The target is a carrier domain-containing protein from Burkholderiales, and the sequence used here may be a single domain of it. The binder is a nanobody (VHH).

Target sequence: MSQERFKKVCEAFQSAFGTDPGAIRENSEPGDIPGWDSLGHVRLVAELEQVFGTSFEVDEVMEMEDISAILRLLAAKGY

Starting nanobody: QVQLQESGGGLVQAGGSLRLSCAASGNISSIRTVGWYRQAPGKERELVAGINRFGITGYADSVKGRFTISRDNAKNTVYLQMNSLKPEDTAVYYCAVSTRPSRPFRIEYDYWGQGTQVTVSS

Backbone model:
């Protein structure tokens, strides 16, 4: 797992929800992080798009079921 | 095995609304993601909306703000509320489910309904 990729993901969570980076785990799911629910996910995706300079398709958005899934998706997209 | 039955299609004037239903039966506990696809004549199938096991939804740009996907777990049914319909929304709409983890980010839909026709007249 890239330290840079993880750091950028943490930045997106901090921007979306105010999340402490130390509270983020690879297996964290919606509901484990305050604010990360179905509505909050919309904001998270926007922050990820901004931080990584990309856009996500419908199925990619739905694949973001935990932190490790987000990291794998970003790696697959070349980030 | 999962069986899916769509309903709610029909003929509607532009600007109108329809609600599609996708009722699931069989091994429903294995369902991870539900998607609504559409296919117009001569076109490829297009994923327009989806909902995962956490209730996270995604929408194609062409339907954002007009379509809403929702789920009633007690009835094992997923709905697609389609508002402000346009003639270009005319298609056969398919409900599909994925029961497998995707790799790396592609959801593979392994069970499909038979489709329901939606026709939007101008």
């Amino acid at each position: 797992m890239s330290q840079e990729r993880f750091k950028k993901v943490c930045e997106a969570f901090q921007s979306a929800f105010g999340t402490d980076p130390g509270a983020i785990r690879e297996n964290s799911e919606p509901g484990d992080i305050p604010g990360w629910d179905s509505l909050g996910h919309v904001r998270l995706v926007a922050e990820l798009e901004q931080v990584f300079g990309t856009s996500f398709e419908v199925d990619e958005v739905m694949e973001m079921e935990d932190i490790s899934a987000i990291l794998r998706l970003l790696a697959a997209k070349g980030y | 095995q999962v069986q899916l039955q769509e309903s709610g299609g029909g003929l509607v004037q532009a600007g109108g609304s329809l609600r599609l239903s996708c009722a699931a039966s069989g091994n429903i506990s294995s369902i991870r993601t539900v998607g609504w696809y559409r296919q117009a004549p001569g076109k490829e199938r297009e994923l327009v909306a989806g909902i995962n096991r956490f209730g996270i939804t995604g929408y194609a740009d062409s339907v954002k703000g007009r379509f809403t996907i929702s789920r009633d777990n007690a009835k094992n049914t997923v709905y697609l509320q389609m508002n402000s319909l346009k003639p270009e929304d005319t298609a056969v709409y398919y409900c599909a489910v994925s029961t497998r983890p995707s790799r790396p980010f592609r959801i593979e839909y392994d069970y499909w309904g038979q489709g329901t026709q939606v026709t939007v007249s101008s």

The site is largely helical. A stretch of the target from V58 to E65 sets hydrophobic side chains, including M62, among the acidic D59, E63 and E65, with target P30, H41 and L73 around it. Numbering is sequential along each chain, not by an antibody scheme. Every structure and binding effect here is computed rather than measured.

The first mutant combines N52H in CDR2 with R106L in CDR3. N52 hydrogen-bonds to the backbone of target M62, while R106 only grazes target D59 and E63. As a result of these changes, much predicted affinity is lost, and no reliable complex emerges. Histidine may not reproduce the backbone bond, though R106L could share the blame.

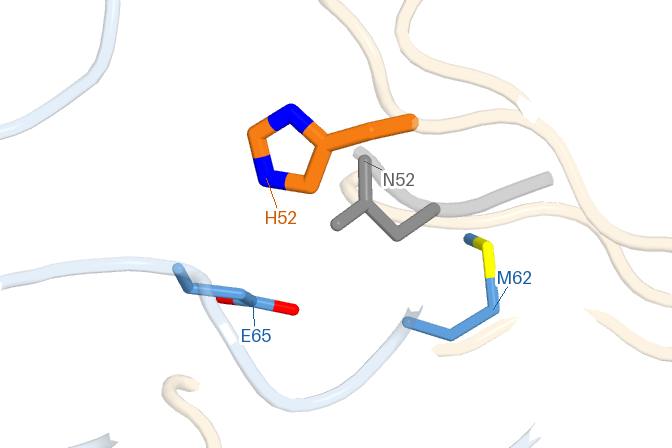
N52H beside target M62 and E65, with the old side chain gray, the new one orange and target residues blue. Only one of the repeated predictions is pictured each time, with dashes for its possible hydrogen bonds; the description keeps to bonds found in a majority of the models.

Next come F54N and Y109F. F54 rests against target E29, P30 and E65, and Y109 brushes target M62. If both changes are made, binding is likely to be poorer. The placement becomes uncertain, perhaps because asparagine offers too little nonpolar surface at 54, but the two effects are not separated.

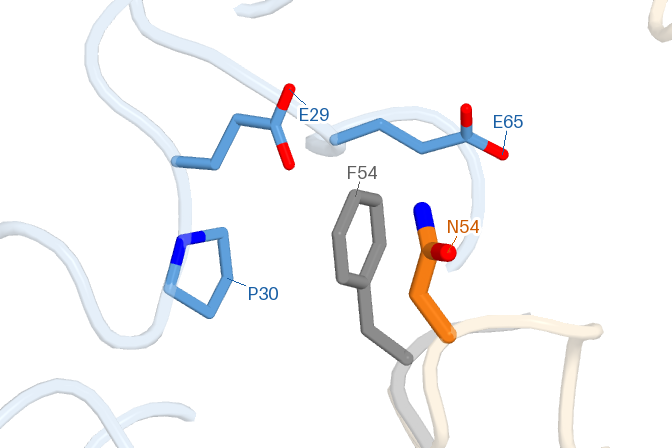
F54N with target E29, P30 and E65.

G58D and S102G replace a glycine lying near target V58 and M62 and a serine that hydrogen-bonds to target E63. Judged against the best design so far, the pair confers greatly diminished predicted binding, with no dependable structure. An added carboxylate near an acidic surface and a missing hydroxyl are both plausible costs.

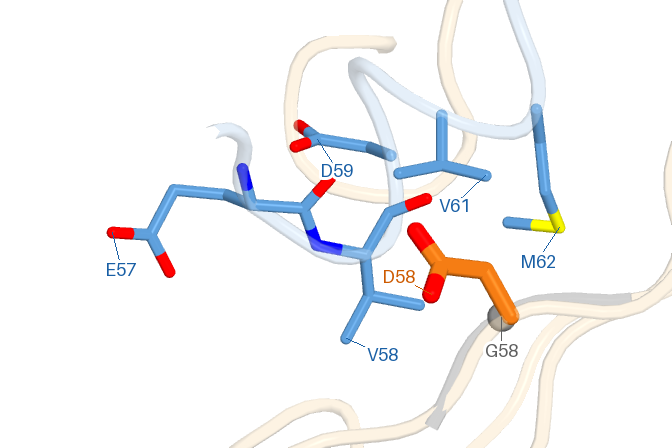
G58D laid onto the earlier design's pose, near target V58, D59 and M62.

R53Y alone replaces an arginine that forms a salt bridge with target E65. The predicted consequence for complex formation is a loss. The mutant has no convincing pose, suggesting that the starting interface leans on this charge pair.

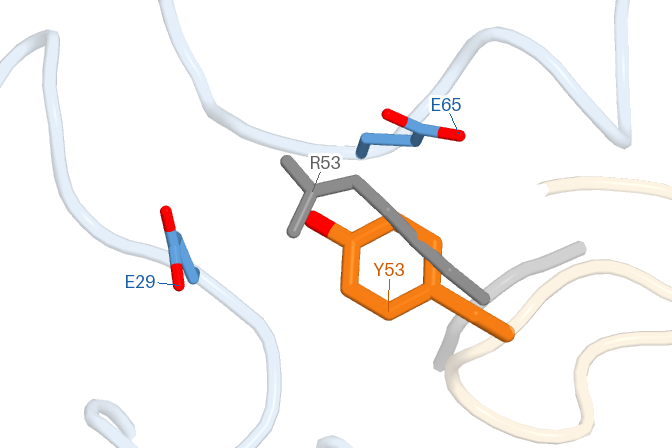
R53Y near target E29 and E65.

G50Y puts a ring on a CDR2 glycine that lightly contacts target V58 and M62. As a result, predicted affinity falls sharply, and the nanobody cannot be placed with confidence. There is probably no room for a large side chain this close to the target helix.

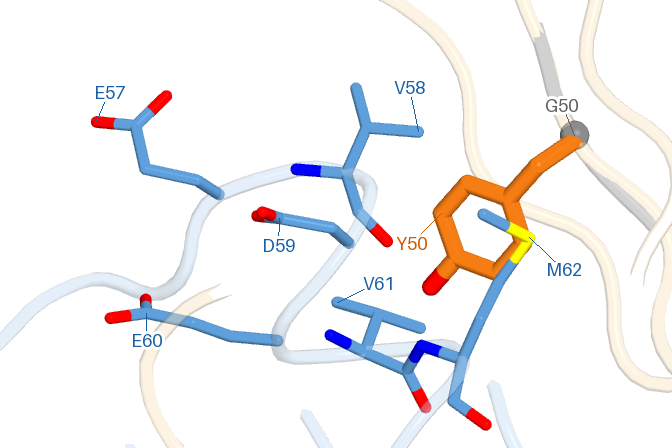
G50Y laid onto the earlier design's pose, facing target V58, D59 and M62.

I107H alters a CDR3 residue that lies against target D59, M62 and E63. If this change is made, binding is likely to be comparable. H107 packs only against target E63, where a polar ring may make up for the lost contacts. The starting design remains the best so far.

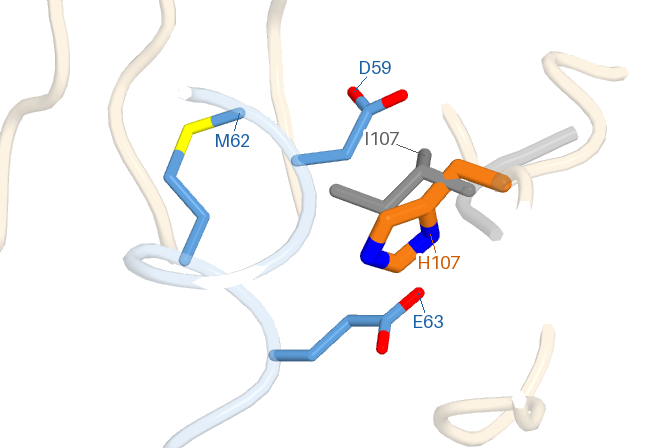
I107H with target D59, M62 and E63.

N52V and F105H replace the hydrogen-bond partner of the target M62 backbone and the ring resting on target A76. Judged against the best design so far, they confer much weaker predicted binding and no trustworthy pose. Valine's side chain cannot hydrogen-bond and histidine is less hydrophobic than phenylalanine, so either could be responsible.

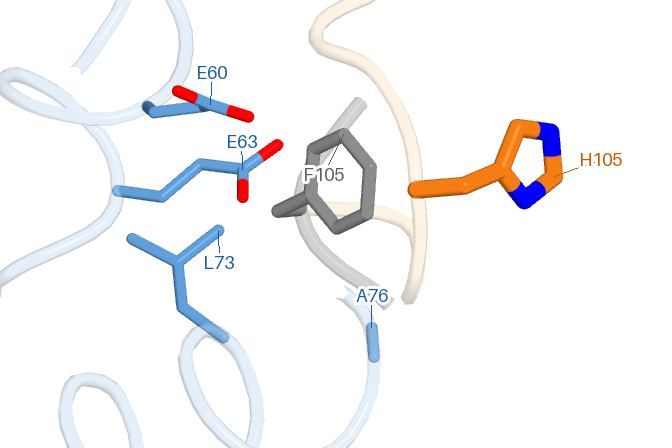
F105H near target E63, L73 and A76.

F54L and R106T act on the ring against target E29, P30 and E65 and the arginine skimming target D59 and E63. The predicted consequence for complex formation is little difference. L54 keeps only target E65, and T106 has no lasting contact. The R32 salt bridge to target E65 and the F105 contact with target A76 disappear, perhaps offset as N52 hydrogen-bonds to target E65 and I56 reaches target M62 and E65.

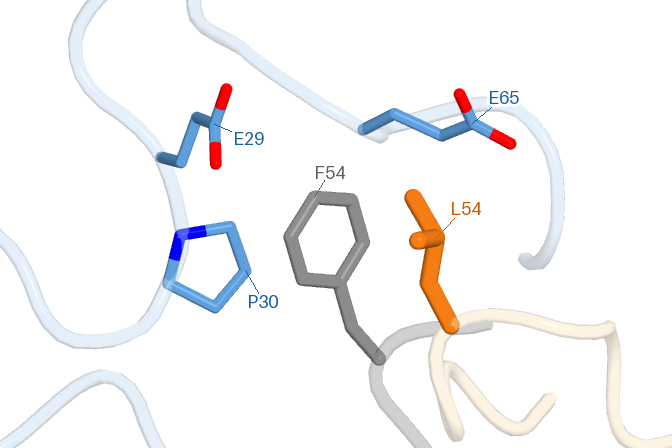
F54L with target E29, P30 and E65.

G58F and S102Y bring rings to the glycine near target V58 and M62 and the serine bonded to target E63. As a result, predicted affinity is lost and the binding geometry is unresolved. Crowding at either position could explain it. These two positions only ever change together, so their roles stay entangled.

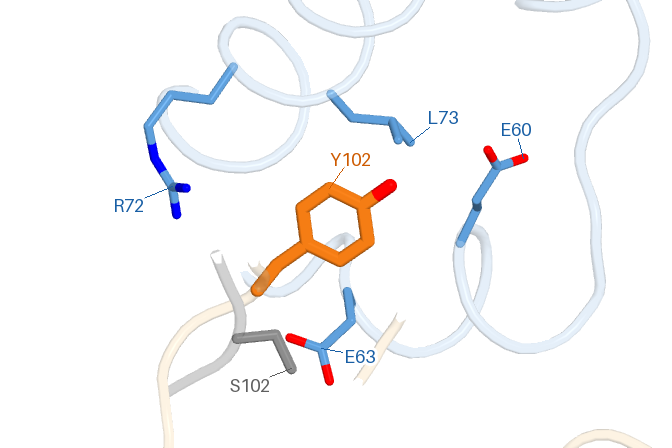
S102Y near target E60, E63, R72 and L73.

G55N and T57N involve CDR2 residues that just reach target S38 and V61, respectively. If both are made, binding is likely to be similar. The light contacts persist, and N57 also brushes target M62. Both positions seem peripheral enough to accept a small polar group.

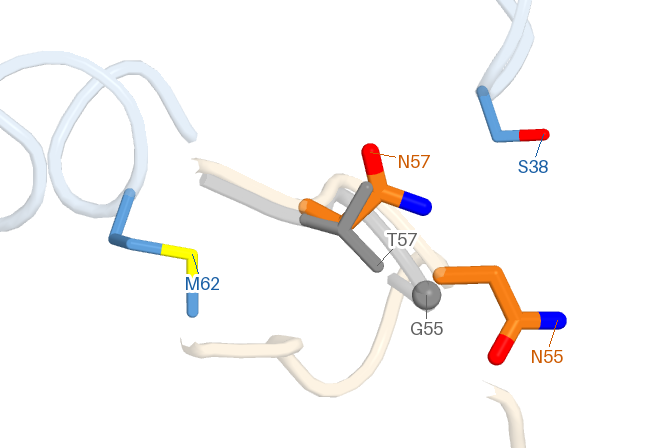
T57N and G55N with target S38 and M62.

I56F enlarges a CDR2 side chain that packs against target H41. Judged against the best design so far, it confers improved predicted binding. F56 keeps target H41 and adds P30, W36, D37 and S38, while F54 lets go of target E29. The broad, flat ring appears to fill a hollow that isoleucine only edges into. I56F is carried forward.

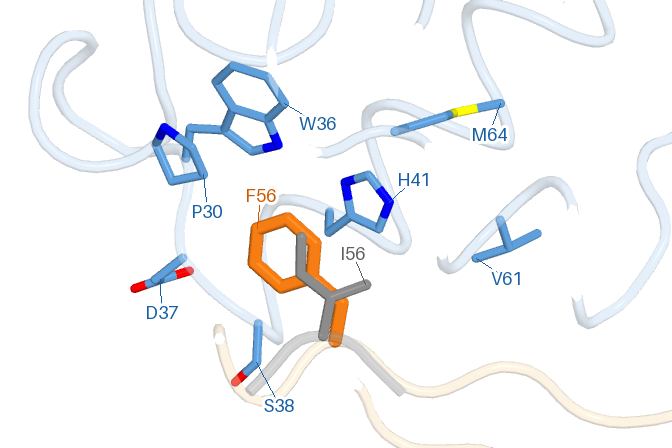
I56F among target P30, W36, D37, S38 and H41.

On this background, R53Y is paired with Y59F. R53 makes the salt bridge to target E65, and Y59 grazes target V58. The predicted consequence for complex formation is a gain. Y53 is only loosely in touch with target E65, and F59 still grazes target V58. Elsewhere, framework L47 meets target D59, F105 meets target R72 and L73, and Y109 loses a hydrogen bond to target D59.

The contacts at the changed positions do not explain the gain, and neither change can be credited alone. Since R53Y scores no such benefit in the starting design, context seems to matter: F56 may make the salt bridge dispensable. Both changes are kept.

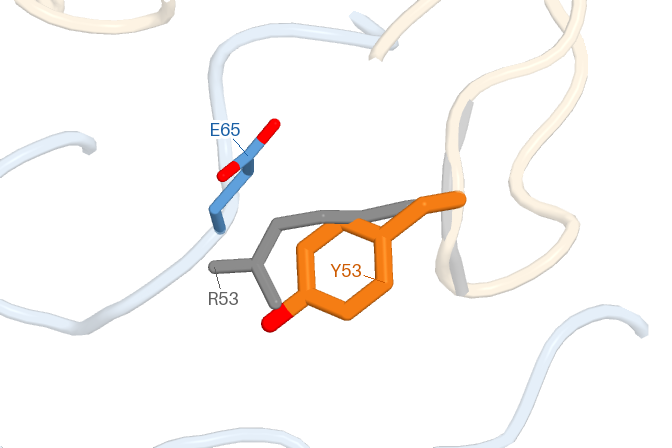
R53Y beside target E65.

F54L is now tested alone, with F54 resting on target P30 and E65. As a result, predicted affinity is neither gained nor lost. L54 retains only target E65 and F56 loses target D37, but Y53 hydrogen-bonds to target E65 and Y109 to target D59. The trade looks even, and the change is not adopted here.

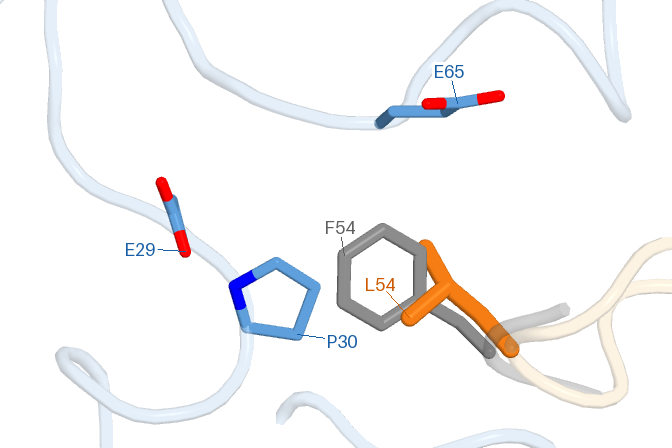
F54L alone, with target E29, P30 and E65.

The next mutant joins F54L, at the same contact with target P30 and E65, to R103F, at a CDR3 position with no persistent partner. If both are made, binding is likely to be comparable. L54 packs against target E65 and Y53 bonds to it, while F103 stays unengaged. L47, F56 and the I107 backbone lose contacts with target D59, D37 and E63, respectively, at no evident net cost.

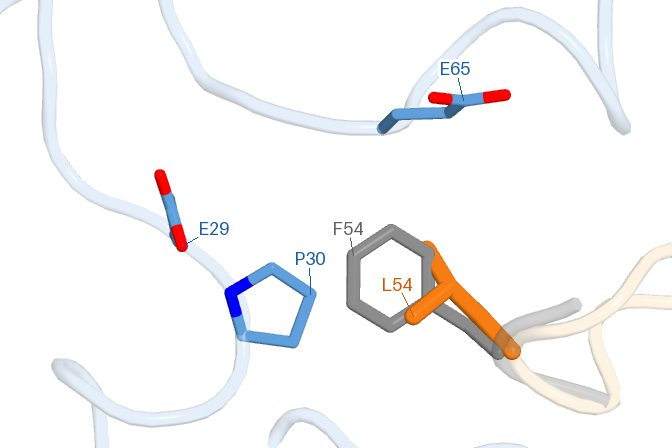
F54L, in the mutant that also carries R103F, near target E29, P30 and E65.

Y53N and F56H replace the ring grazing target E65 and the ring set among target P30, W36, D37, S38 and H41. Judged against the best design so far, they confer greatly diminished predicted binding. N53 has no stable partner and H56 keeps only target H41, although the F105 backbone gains a hydrogen bond to target E63. The smaller, more polar ring probably fills the hollow poorly, and Y53N may add to the loss.

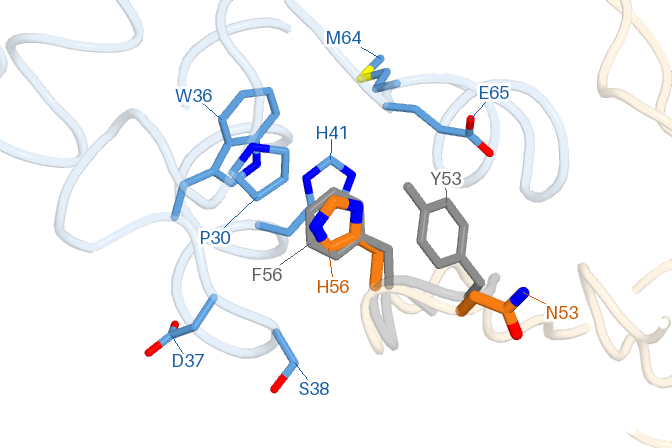
F56H and Y53N with target P30, W36, H41 and E65.

F54W and I107W are tried together. F54 lies on target P30 and E65, while I107 packs against target D59, M62 and E63 and bonds to E63 through its backbone. The predicted consequence for complex formation is a large loss. W54 adds target E29, W107 hydrogen-bonds to the target D59 backbone, and R106 forms a salt bridge with that aspartate. However, position 107 gives up target M62 and its bond to E63, and F105 leaves target R72. The bulky rings may disturb the fit more than the new contacts repay.

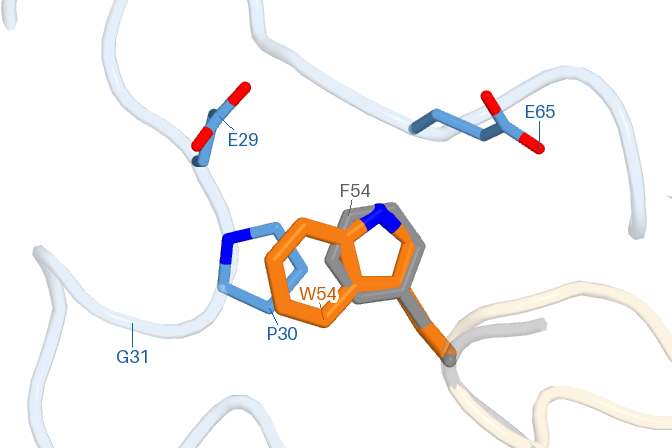
F54W with target E29, P30, G31 and E65.

G50W and G55N replace the glycine close to target V58 and M62 and the one close to target S38. As a result, much predicted affinity is lost, and no credible pose remains. G55N is tolerated in an earlier mutant whereas G50Y is not, so crowding at 50 is the likelier cause.

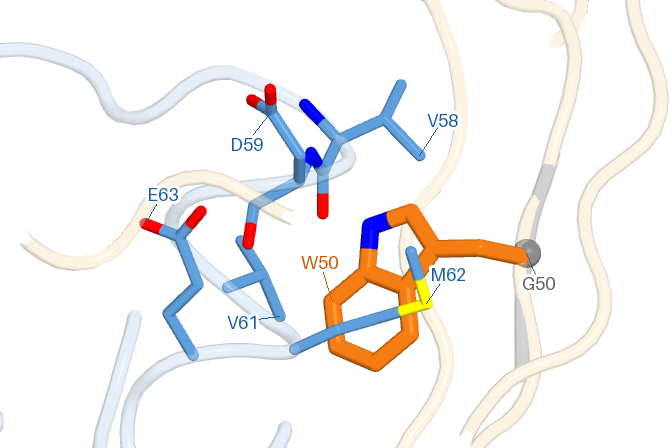
G50W laid onto the earlier design's pose, facing target V58, D59 and M62.

T33F in CDR1 is combined with F54L. T33 packs against target M62, and F54 against target P30 and E65. If both are made, binding is likely to be far better. F33 stays on target M62 and L54 on target E65. Y53 and Y109 hydrogen-bond to target E65 and D59, respectively, and S102 packs against target E63.

F54L alone makes no clear difference on this background and already brings both hydrogen bonds, so the gain points to T33F, at least alongside L54. An aromatic face probably covers the methionine better than threonine can. Both changes are carried forward.

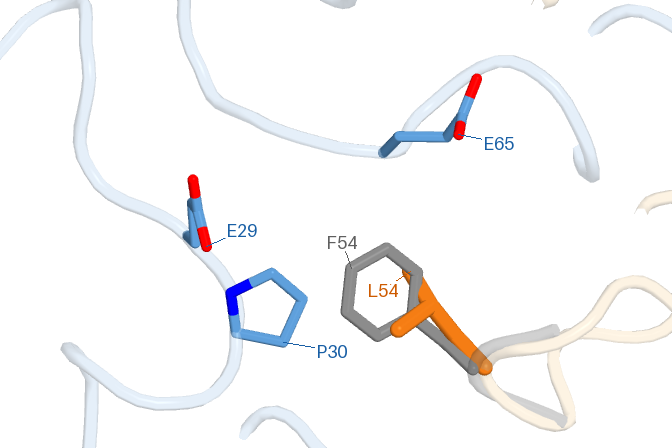
F54L, in the mutant that also carries T33F, near target E29, P30 and E65.

G55D and R103F alter the glycine skimming target S38 and an arginine without a regular partner. Judged against the best design so far, they confer no clear change in predicted binding. D55 still skims target S38, F103 meets target R72, and F33 reaches target E65, while the R106 backbone loses its hydrogen bond to target E63. These shifts seem to cancel, and neither change is kept.

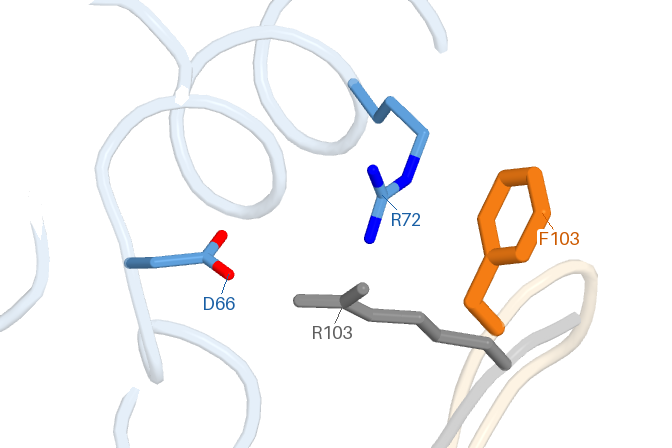
R103F near target D66 and R72.

The best design overall carries T33F, R53Y, F54L, I56F and Y59F. Its interface is modelled with confidence, and it is predicted to bind far better than the start.

Final nanobody: QVQLQESGGGLVQAGGSLRLSCAASGNISSIRFVGWYRQAPGKERELVAGINYLGFTGFADSVKGRFTISRDNAKNTVYLQMNSLKPEDTAVYYCAVSTRPSRPFRIEYDYWGQGTQVTVSS

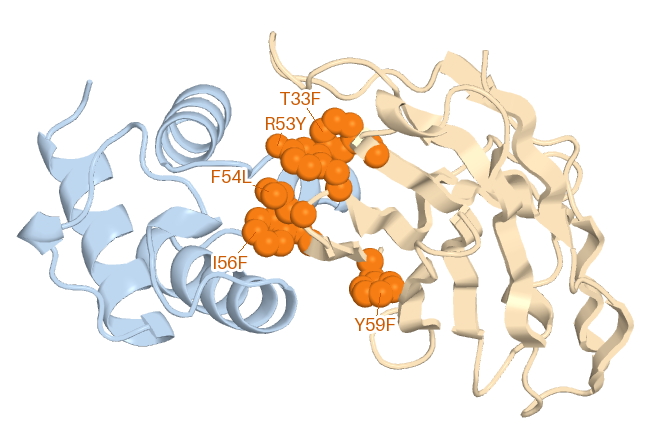
The whole final complex, with the target pale blue, the binder pale orange and the side chains that differ from the start as orange spheres.

For this target, the predictions favor phenylalanine at binder position 33, over target M62, and at 56, in the hollow formed by target P30, W36, D37, S38 and H41. They also favor retaining N52 for the target M62 backbone, along with the hydrophobic L47 against target V58 and D59, F105 against target L73, and I107 against target D59, M62 and E63, although histidine is tolerated at 107.

The target's acids are met mostly by hydrogen bonds. Target E65 takes the R32 salt bridge and bonds from Y53 and S102, target E63 takes the backbone of binder residues 106 and 107, and target D59 takes Y109. Tyrosine at 53 is favored only in the company of F56 and F59. Position 54 accepts leucine or phenylalanine, and 55, 57 and 103 tolerate the changes tried.

The predictions argue most clearly against a large side chain at binder position 50. With less certainty, because the changes come in pairs, they also disfavor replacing N52, G58 or S102, putting polar residues at 54, 56 or 105, and placing tryptophan at both 54 and 107.